# Ranking minibinder changes against an Enterocloster CSD domain-containing protein

The target is a CSD domain-containing protein from Enterocloster.

Target sequence: MKGTVKWFISQKGYGFITGEDKKDYFFHYSQIRMKGCKGLLKGDRVYFEVSEPDKSNRVQALNVEPVLTLAMVTDELAKEGLHPKRIRDKGVHGWYVVNESEIPVVDKKMDLMELAAYAGFSINEE

Starting binder: NEENEDEEEEAKEEVAEKFSKLSPSLKRLLLEAFILSYGGGALNNPSIVFDFMLYAILRSPDPKDLEILLKRIIEEKRAQQ

The two are predicted to dock like this:
């Protein structure tokens, strides 16, 4: 199933994914299929499987595989000497693409999908 | 890191919002299940309170499943006394 990370608390090692079925699924960091430090961020796109229900009819996300993440986009931008710089303004989140001098190369606040498109990722697999 | 702090705050807000919408009877079951599981003194530990609230409220598909979970916890803990 495709999903989008709703939130993940790295300090506690768990979070939730909103599936393509519009349901929220709990996941533990041990289910994240990635190299190095296991972690995801809000807005990261993943594929996952749903567990069998427990005695209290609860399920969780298993085998969480990153499809498109901020980390992937950041690595690609770095090849051009660029990186995303986070901005916050009263609950409005986004990024500017900046150079090594921290100067925006595009005068536009971007979300993850816009960053991905700027970095050259395909975004037609919704 | 700052992005992790924002996500933790969002989770806390969701727990609080869903708790506020619980019926008085579900709130009583939640409190009883917590006290039987951890003791009344644990109410002074915000991390334990938050983890239990997340475990019960956010992991339960709807109020009926939450009620089933809480009643099972209460039954099991009372049987251990």

All structures and outcomes here come from computational prediction, with nothing measured in an experiment.

## Candidate 1: glutamine in place of Glu7

What follows from removing this charge in the binder's first helix?

Prediction: The candidate ranks far better than the start and becomes the reference. Glutamine keeps glutamate's packing against target Trp7 and Lys42 and its hydrogen bonds to the Phe8 and Lys42 backbone, while adding packing against Phe8 and Leu41. A long, neutral side chain probably suits this partly hydrophobic site.

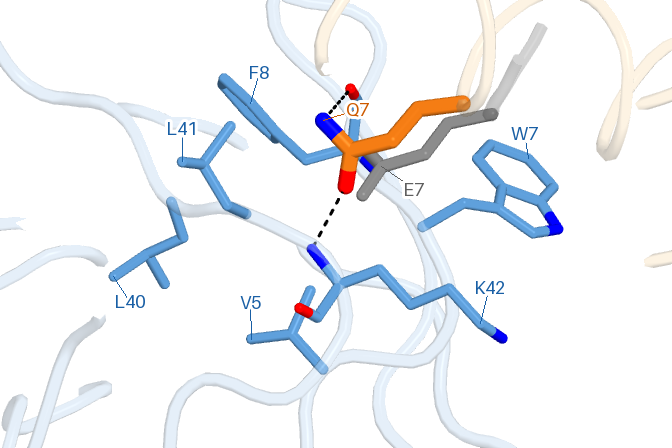
Glutamine (orange) in place of binder Glu7 (gray), with target residues including Trp7, Phe8, Leu41 and Lys42 in blue. Only one of the repeated predictions is pictured each time, with dashes for its possible hydrogen bonds; a bond that most other predictions lack is treated as absent in the text.

## Candidate 2: glutamine in place of Glu2

Does the same swap matter nearer the binder's amino terminus?

Prediction: The ranking is about level, so the reference stays. Glutamate only grazes target Arg86, whereas glutamine hydrogen-bonds to Arg88, without evident benefit.

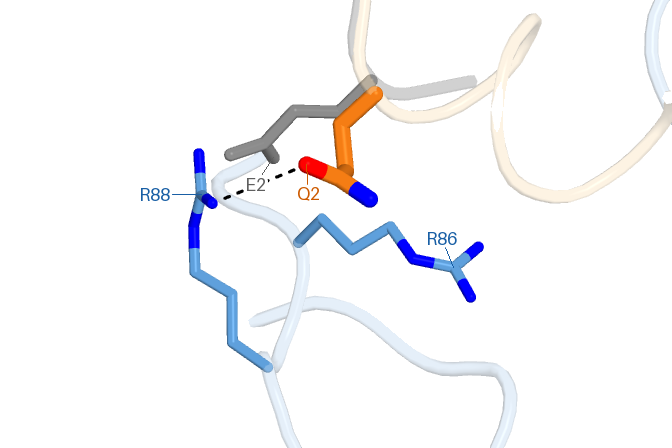
Glutamine in place of Glu2, with target Arg86 and Arg88.

## Candidate 3: alanine in place of Leu69

How does a smaller side chain fare in the binder's fifth helix?

Prediction: Predicted affinity falls, and leucine stays. Leucine rests against target Ser56 and Arg58, while alanine scarcely reaches Ser56, so lost packing is a likely cause. Binder Tyr55 also trades its hydrogen bond to target Arg58 for contact with Phe26.

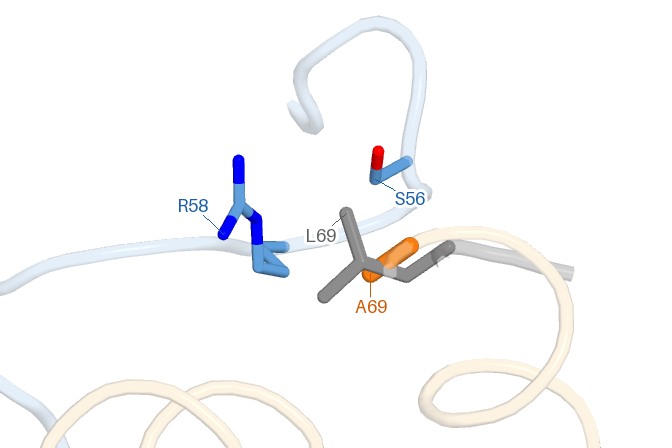
Alanine in place of Leu69, with target Ser56 and Arg58.

## Candidate 4: glycine in place of Asp65

What if this binder side chain is removed entirely?

Prediction: The candidate is a poorer predicted binder and is dropped. Aspartate's hydrogen bond to target Asn57 disappears, as does binder Leu69's contact with target Arg58. Glycine makes no lasting contact and may also loosen the helix.

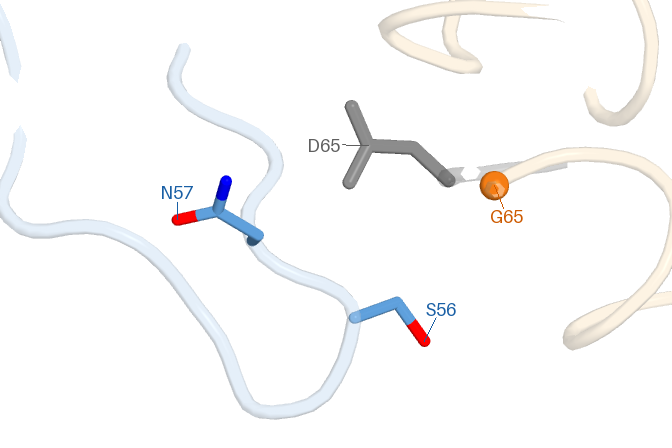
Glycine in place of Asp65, with target Ser56 and Asn57.

## Candidate 5: methionine in place of Tyr55

How does a flexible chain compare with a ring in the binder's fourth helix?

Prediction: The change is predicted to strengthen binding and joins Gln7 in the reference. Tyrosine touches and hydrogen-bonds to target Arg58; methionine instead lies against Tyr14 and Phe26. Its nonpolar chain plausibly fits these aromatic rings well enough to outweigh the losses, which include binder Leu69's contact with target Arg58.

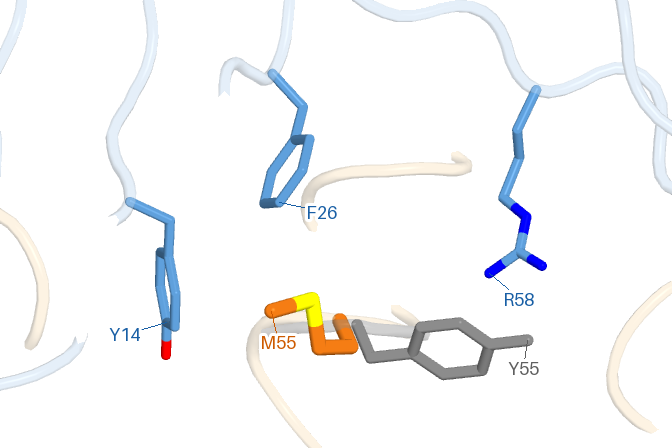
Methionine in place of Tyr55, with target Tyr14, Phe26 and Arg58.

## Candidate 6: methionine in place of Arg72

Does the binder's fifth helix need this positive charge?

Prediction: Predicted affinity holds roughly steady, and arginine stays. Methionine keeps the packing against target Lys55 but loses the hydrogen bond to Ser56. A new contact between binder Ile68 and target Ser56 may compensate.

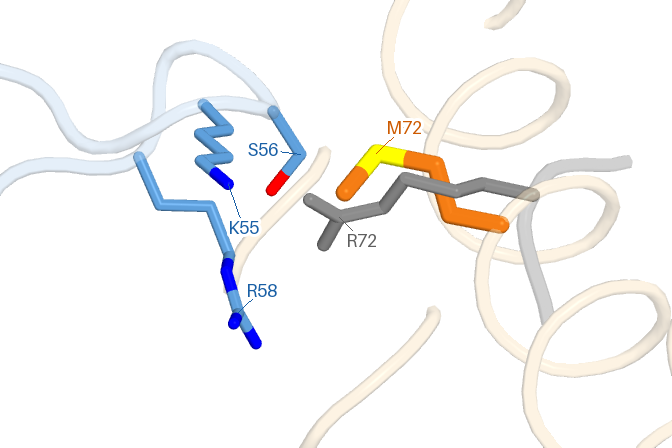
Methionine in place of Arg72, with target Lys55, Ser56 and Arg58.

## Candidate 7: valine in place of Leu54

What does a shorter hydrophobic side chain do beside binder Met55?

Prediction: This candidate is predicted to bind better and becomes the reference. Leucine contacts target Trp7 and Tyr14, whereas valine contacts Tyr14 and Phe16. Binder Met55 gains a backbone hydrogen bond to target Arg58, and binder Pro61 and Leu69 meet target Asn57 and Arg58 respectively, although binder Leu58 leaves target Trp7. The smaller residue may let the helix settle more favorably.

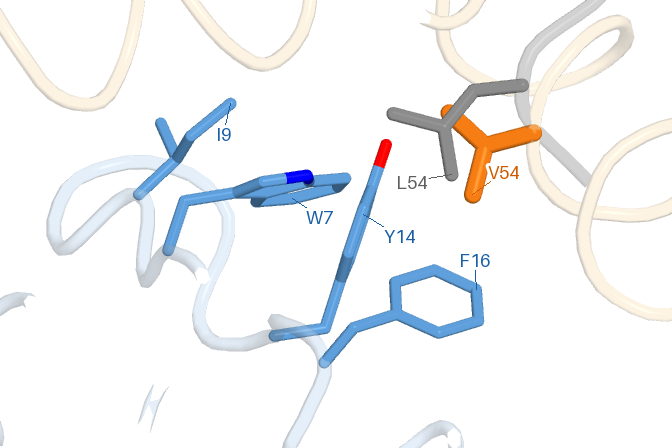
Valine in place of Leu54, with target Trp7, Ile9, Tyr14 and Phe16.

## Candidate 8: methionine in place of Arg72, alongside Val54

Does this change behave differently in the updated binder?

Prediction: It again ranks about the same and is not kept. Arginine's hydrogen bond to target Ser56 gives way to packing against Lys55. Binder Leu58 and Ile68 pick up target Trp7 and Ser56 respectively, while binder Pro61 loses target Asn57.

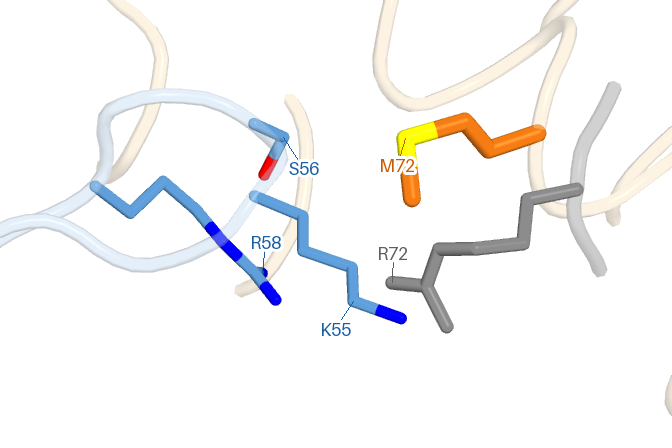
Methionine in place of Arg72, with target Lys55, Ser56 and Arg58.

## Candidate 9: serine in place of Asp62

What comes of neutralizing this binder loop residue?

Prediction: Expected binding is little altered, and the reference stands. Neither residue makes steady contact with the target. Binder Asp65 loses its hydrogen bond to target Asn57, suggesting that this bond alone does not explain candidate 4.

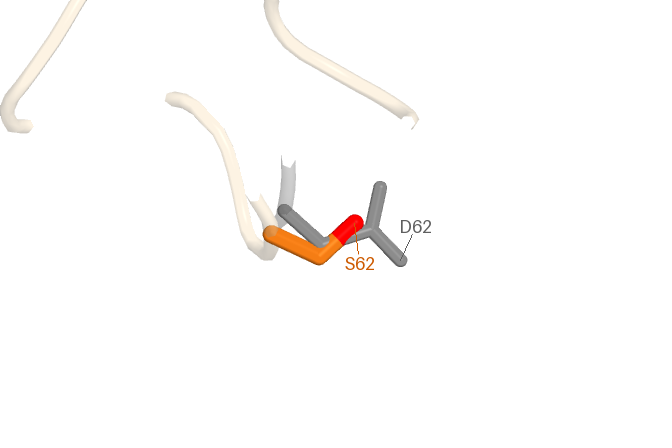
Serine in place of Asp62, with no target residue near enough to draw.

## Candidate 10: lysine in place of Gly41

Does adding a positive side chain to the binder's third helix matter?

Prediction: The ranking hardly moves, so glycine stays. Neither residue engages the target consistently, and binder Pro61 loses contact with target Asn57 at no apparent cost.

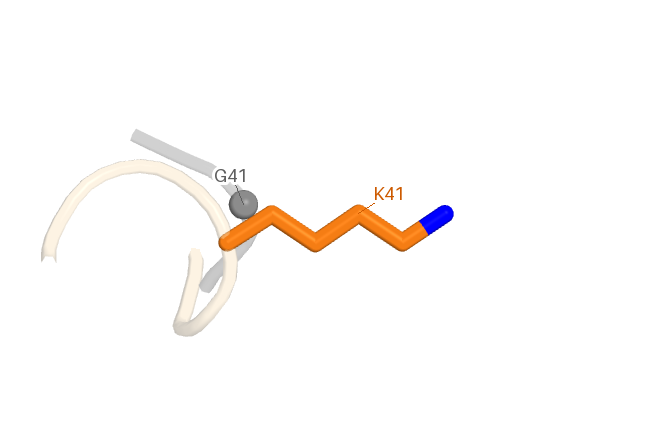
Lysine in place of Gly41, with no target residue near enough to draw.

## Candidate 11: glutamate in place of Asp6

How does a longer acid fare in the binder's first helix?

Prediction: It is predicted to bind about equally well and is not adopted. Both acids form salt bridges with target Arg86 and Arg88, whose flexible side chains probably accommodate either length.

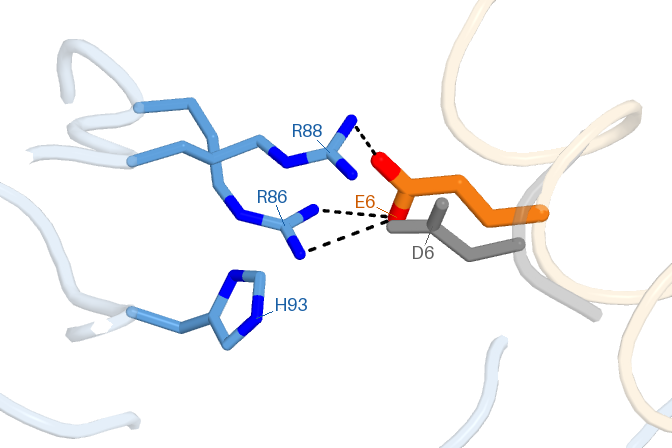
Glutamate in place of Asp6, with target Arg86, Arg88 and His93.

## Candidate 12: glutamate in place of Asn4

What does an extra negative charge do in that helix?

Prediction: Predicted affinity is similar, leaving the reference in place. Both residues merely brush target Ser10 and Leu41, and the new charge finds no partner. Binder Pro61's contact with target Asn57 lapses.

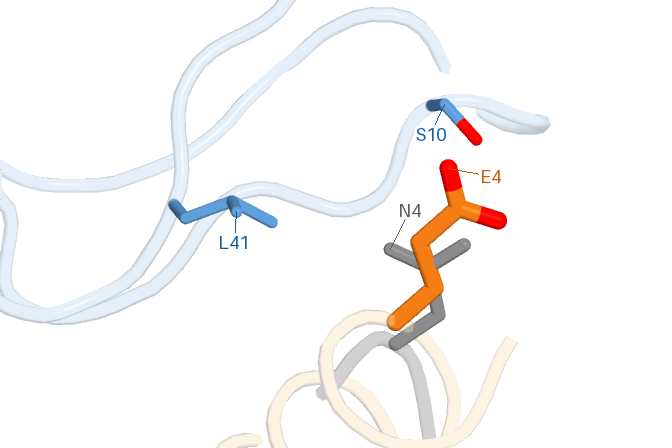
Glutamate in place of Asn4, with target Ser10 and Leu41.

## Candidate 13: asparagine in place of Asp51

How does an amide compare with an acid in the binder's fourth helix?

Prediction: The two rank about equally, and aspartate stays. Packing and a salt bridge with target Lys12 become a hydrogen bond, while the bond to Tyr14 persists, so neutral polar contacts seem sufficient. Binder Pro61 again loses target Asn57.

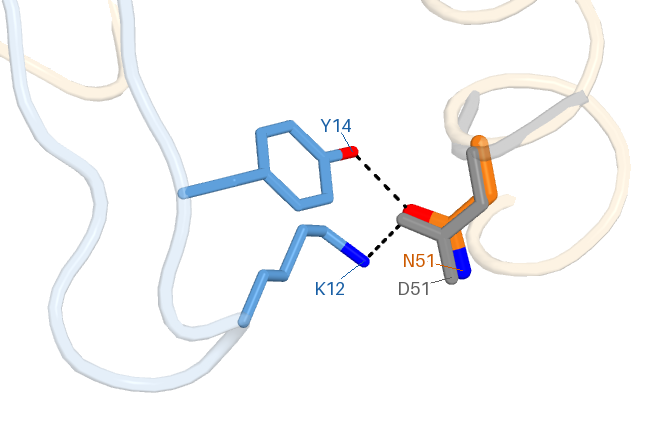
Asparagine in place of Asp51, with target Lys12 and Tyr14.

## Candidate 14: methionine in place of Gln7

What happens when this binder amide becomes an unbranched, nonpolar chain?

Prediction: The candidate is a comparable predicted binder, and glutamine stays. Methionine preserves packing against target Trp7, Phe8, Leu41 and Lys42 without the backbone hydrogen bonds, implying that filling the site can suffice. Binder Glu10 and Pro61 lose packing with target Lys42 and Asn57 respectively.

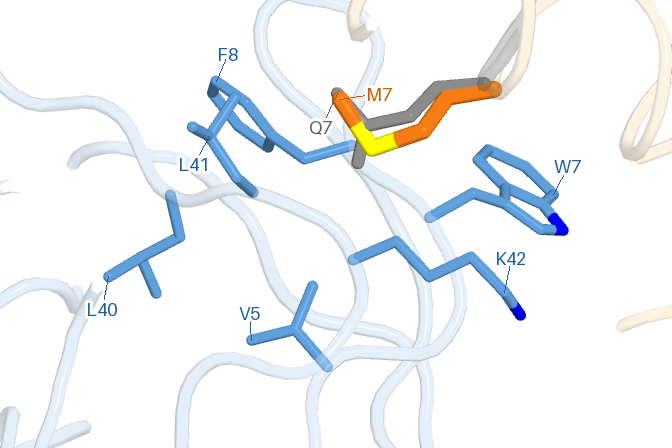
Methionine in place of Gln7, with target Trp7, Phe8, Leu41 and Lys42.

## Candidate 15: leucine in place of Gln7

What about a branched, nonpolar chain at the same position?

Prediction: The change is predicted to weaken binding and is dropped. Leucine touches only target Lys42, losing glutamine's other packing and its hydrogen bonds. Binder Glu10 and Pro61 also part from target Trp7 and Asn57 respectively. Since methionine is tolerated, leucine's shorter, branched shape is the likely problem.

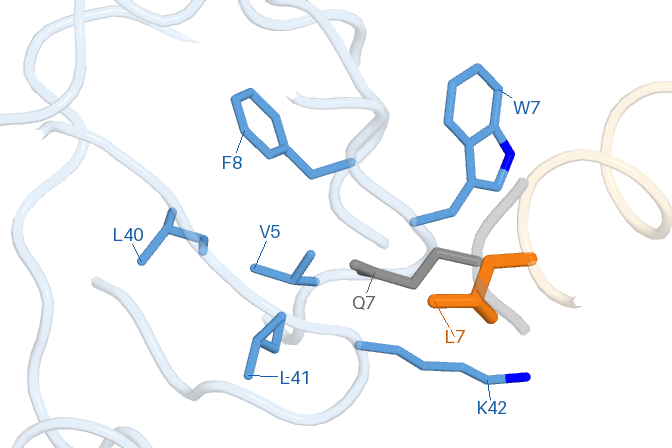
Leucine in place of Gln7, with target Trp7, Phe8, Leu41 and Lys42.

## Candidate 16: valine in place of Asn4

Does a small hydrophobic residue suit this binder position?

Prediction: It ranks about level with the reference, which stays. Asparagine skims target Ser10 and Leu41, and valine only Leu41. Binder Gln7 gains a hydrogen bond to the target's Leu40 backbone, while binder Glu10 and Leu69 lose target Trp7 and Ser56 respectively.

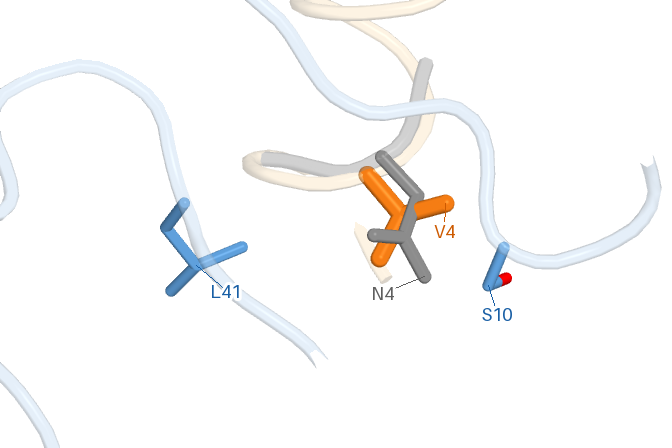
Valine in place of Asn4, with target Ser10 and Leu41.

## Candidate 17: histidine in place of Arg72

How does a compact ring compare with this long binder side chain?

Prediction: Predicted binding is essentially unchanged, and arginine stays. Histidine loses the hydrogen bond to target Ser56 and forms no steady replacement, suggesting that the bond contributes little.

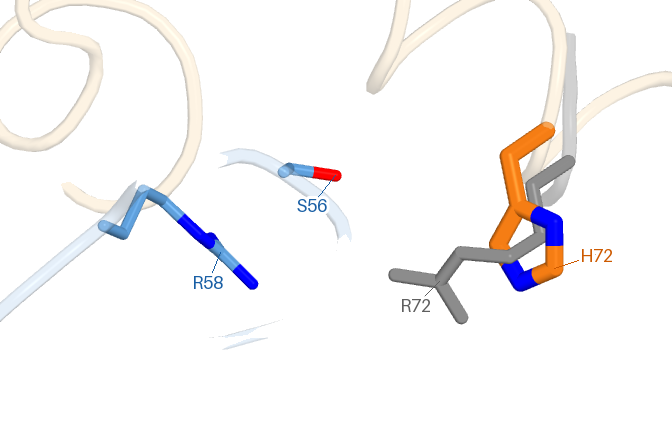
Histidine in place of Arg72, with target Ser56 and Arg58.

## What the predictions favor

The best design is candidate 7, which carries Gln7, Val54 and Met55. It ranks far better than the start, and its interface is predicted with confidence.

Final binder: NEENEDQEEEAKEEVAEKFSKLSPSLKRLLLEAFILSYGGGALNNPSIVFDFMVMAILRSPDPKDLEILLKRIIEEKRAQQ

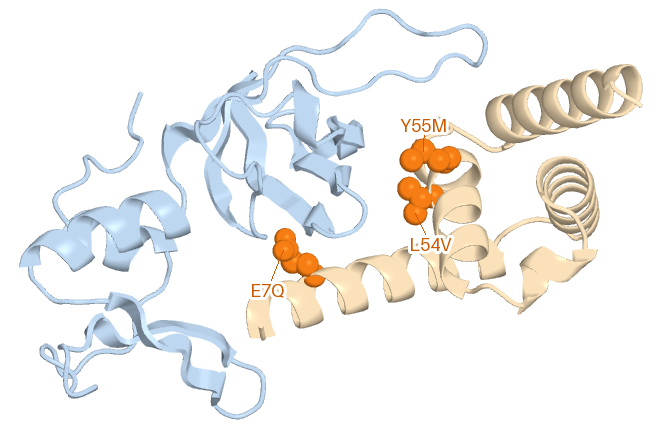
The final complex, with the target pale blue, the binder pale orange and side chains that differ from the start as orange spheres.

At binder position 7, the predictions favor a long, neutral, unbranched side chain, glutamine or methionine, against target Trp7, Phe8, Leu41 and Lys42. Over the target's aromatic Tyr14, Phe16 and Phe26, they favor compact valine at binder position 54 and flexible methionine at 55. They also favor keeping binder Asp65 and Leu69 beside the target loop from Ser56 to Arg58.

Around this core, acids in the binder's first helix pair with target Lys6, Lys42, Arg86 and Arg88. Either acid serves at binder position 6, and either aspartate or asparagine at 51. The changes tried at 2, 4, 41, 62 and 72 make little difference.

The binder residues to avoid, by these predictions, are glutamate or leucine at 7, leucine at 54, tyrosine at 55, glycine at 65 and alanine at 69.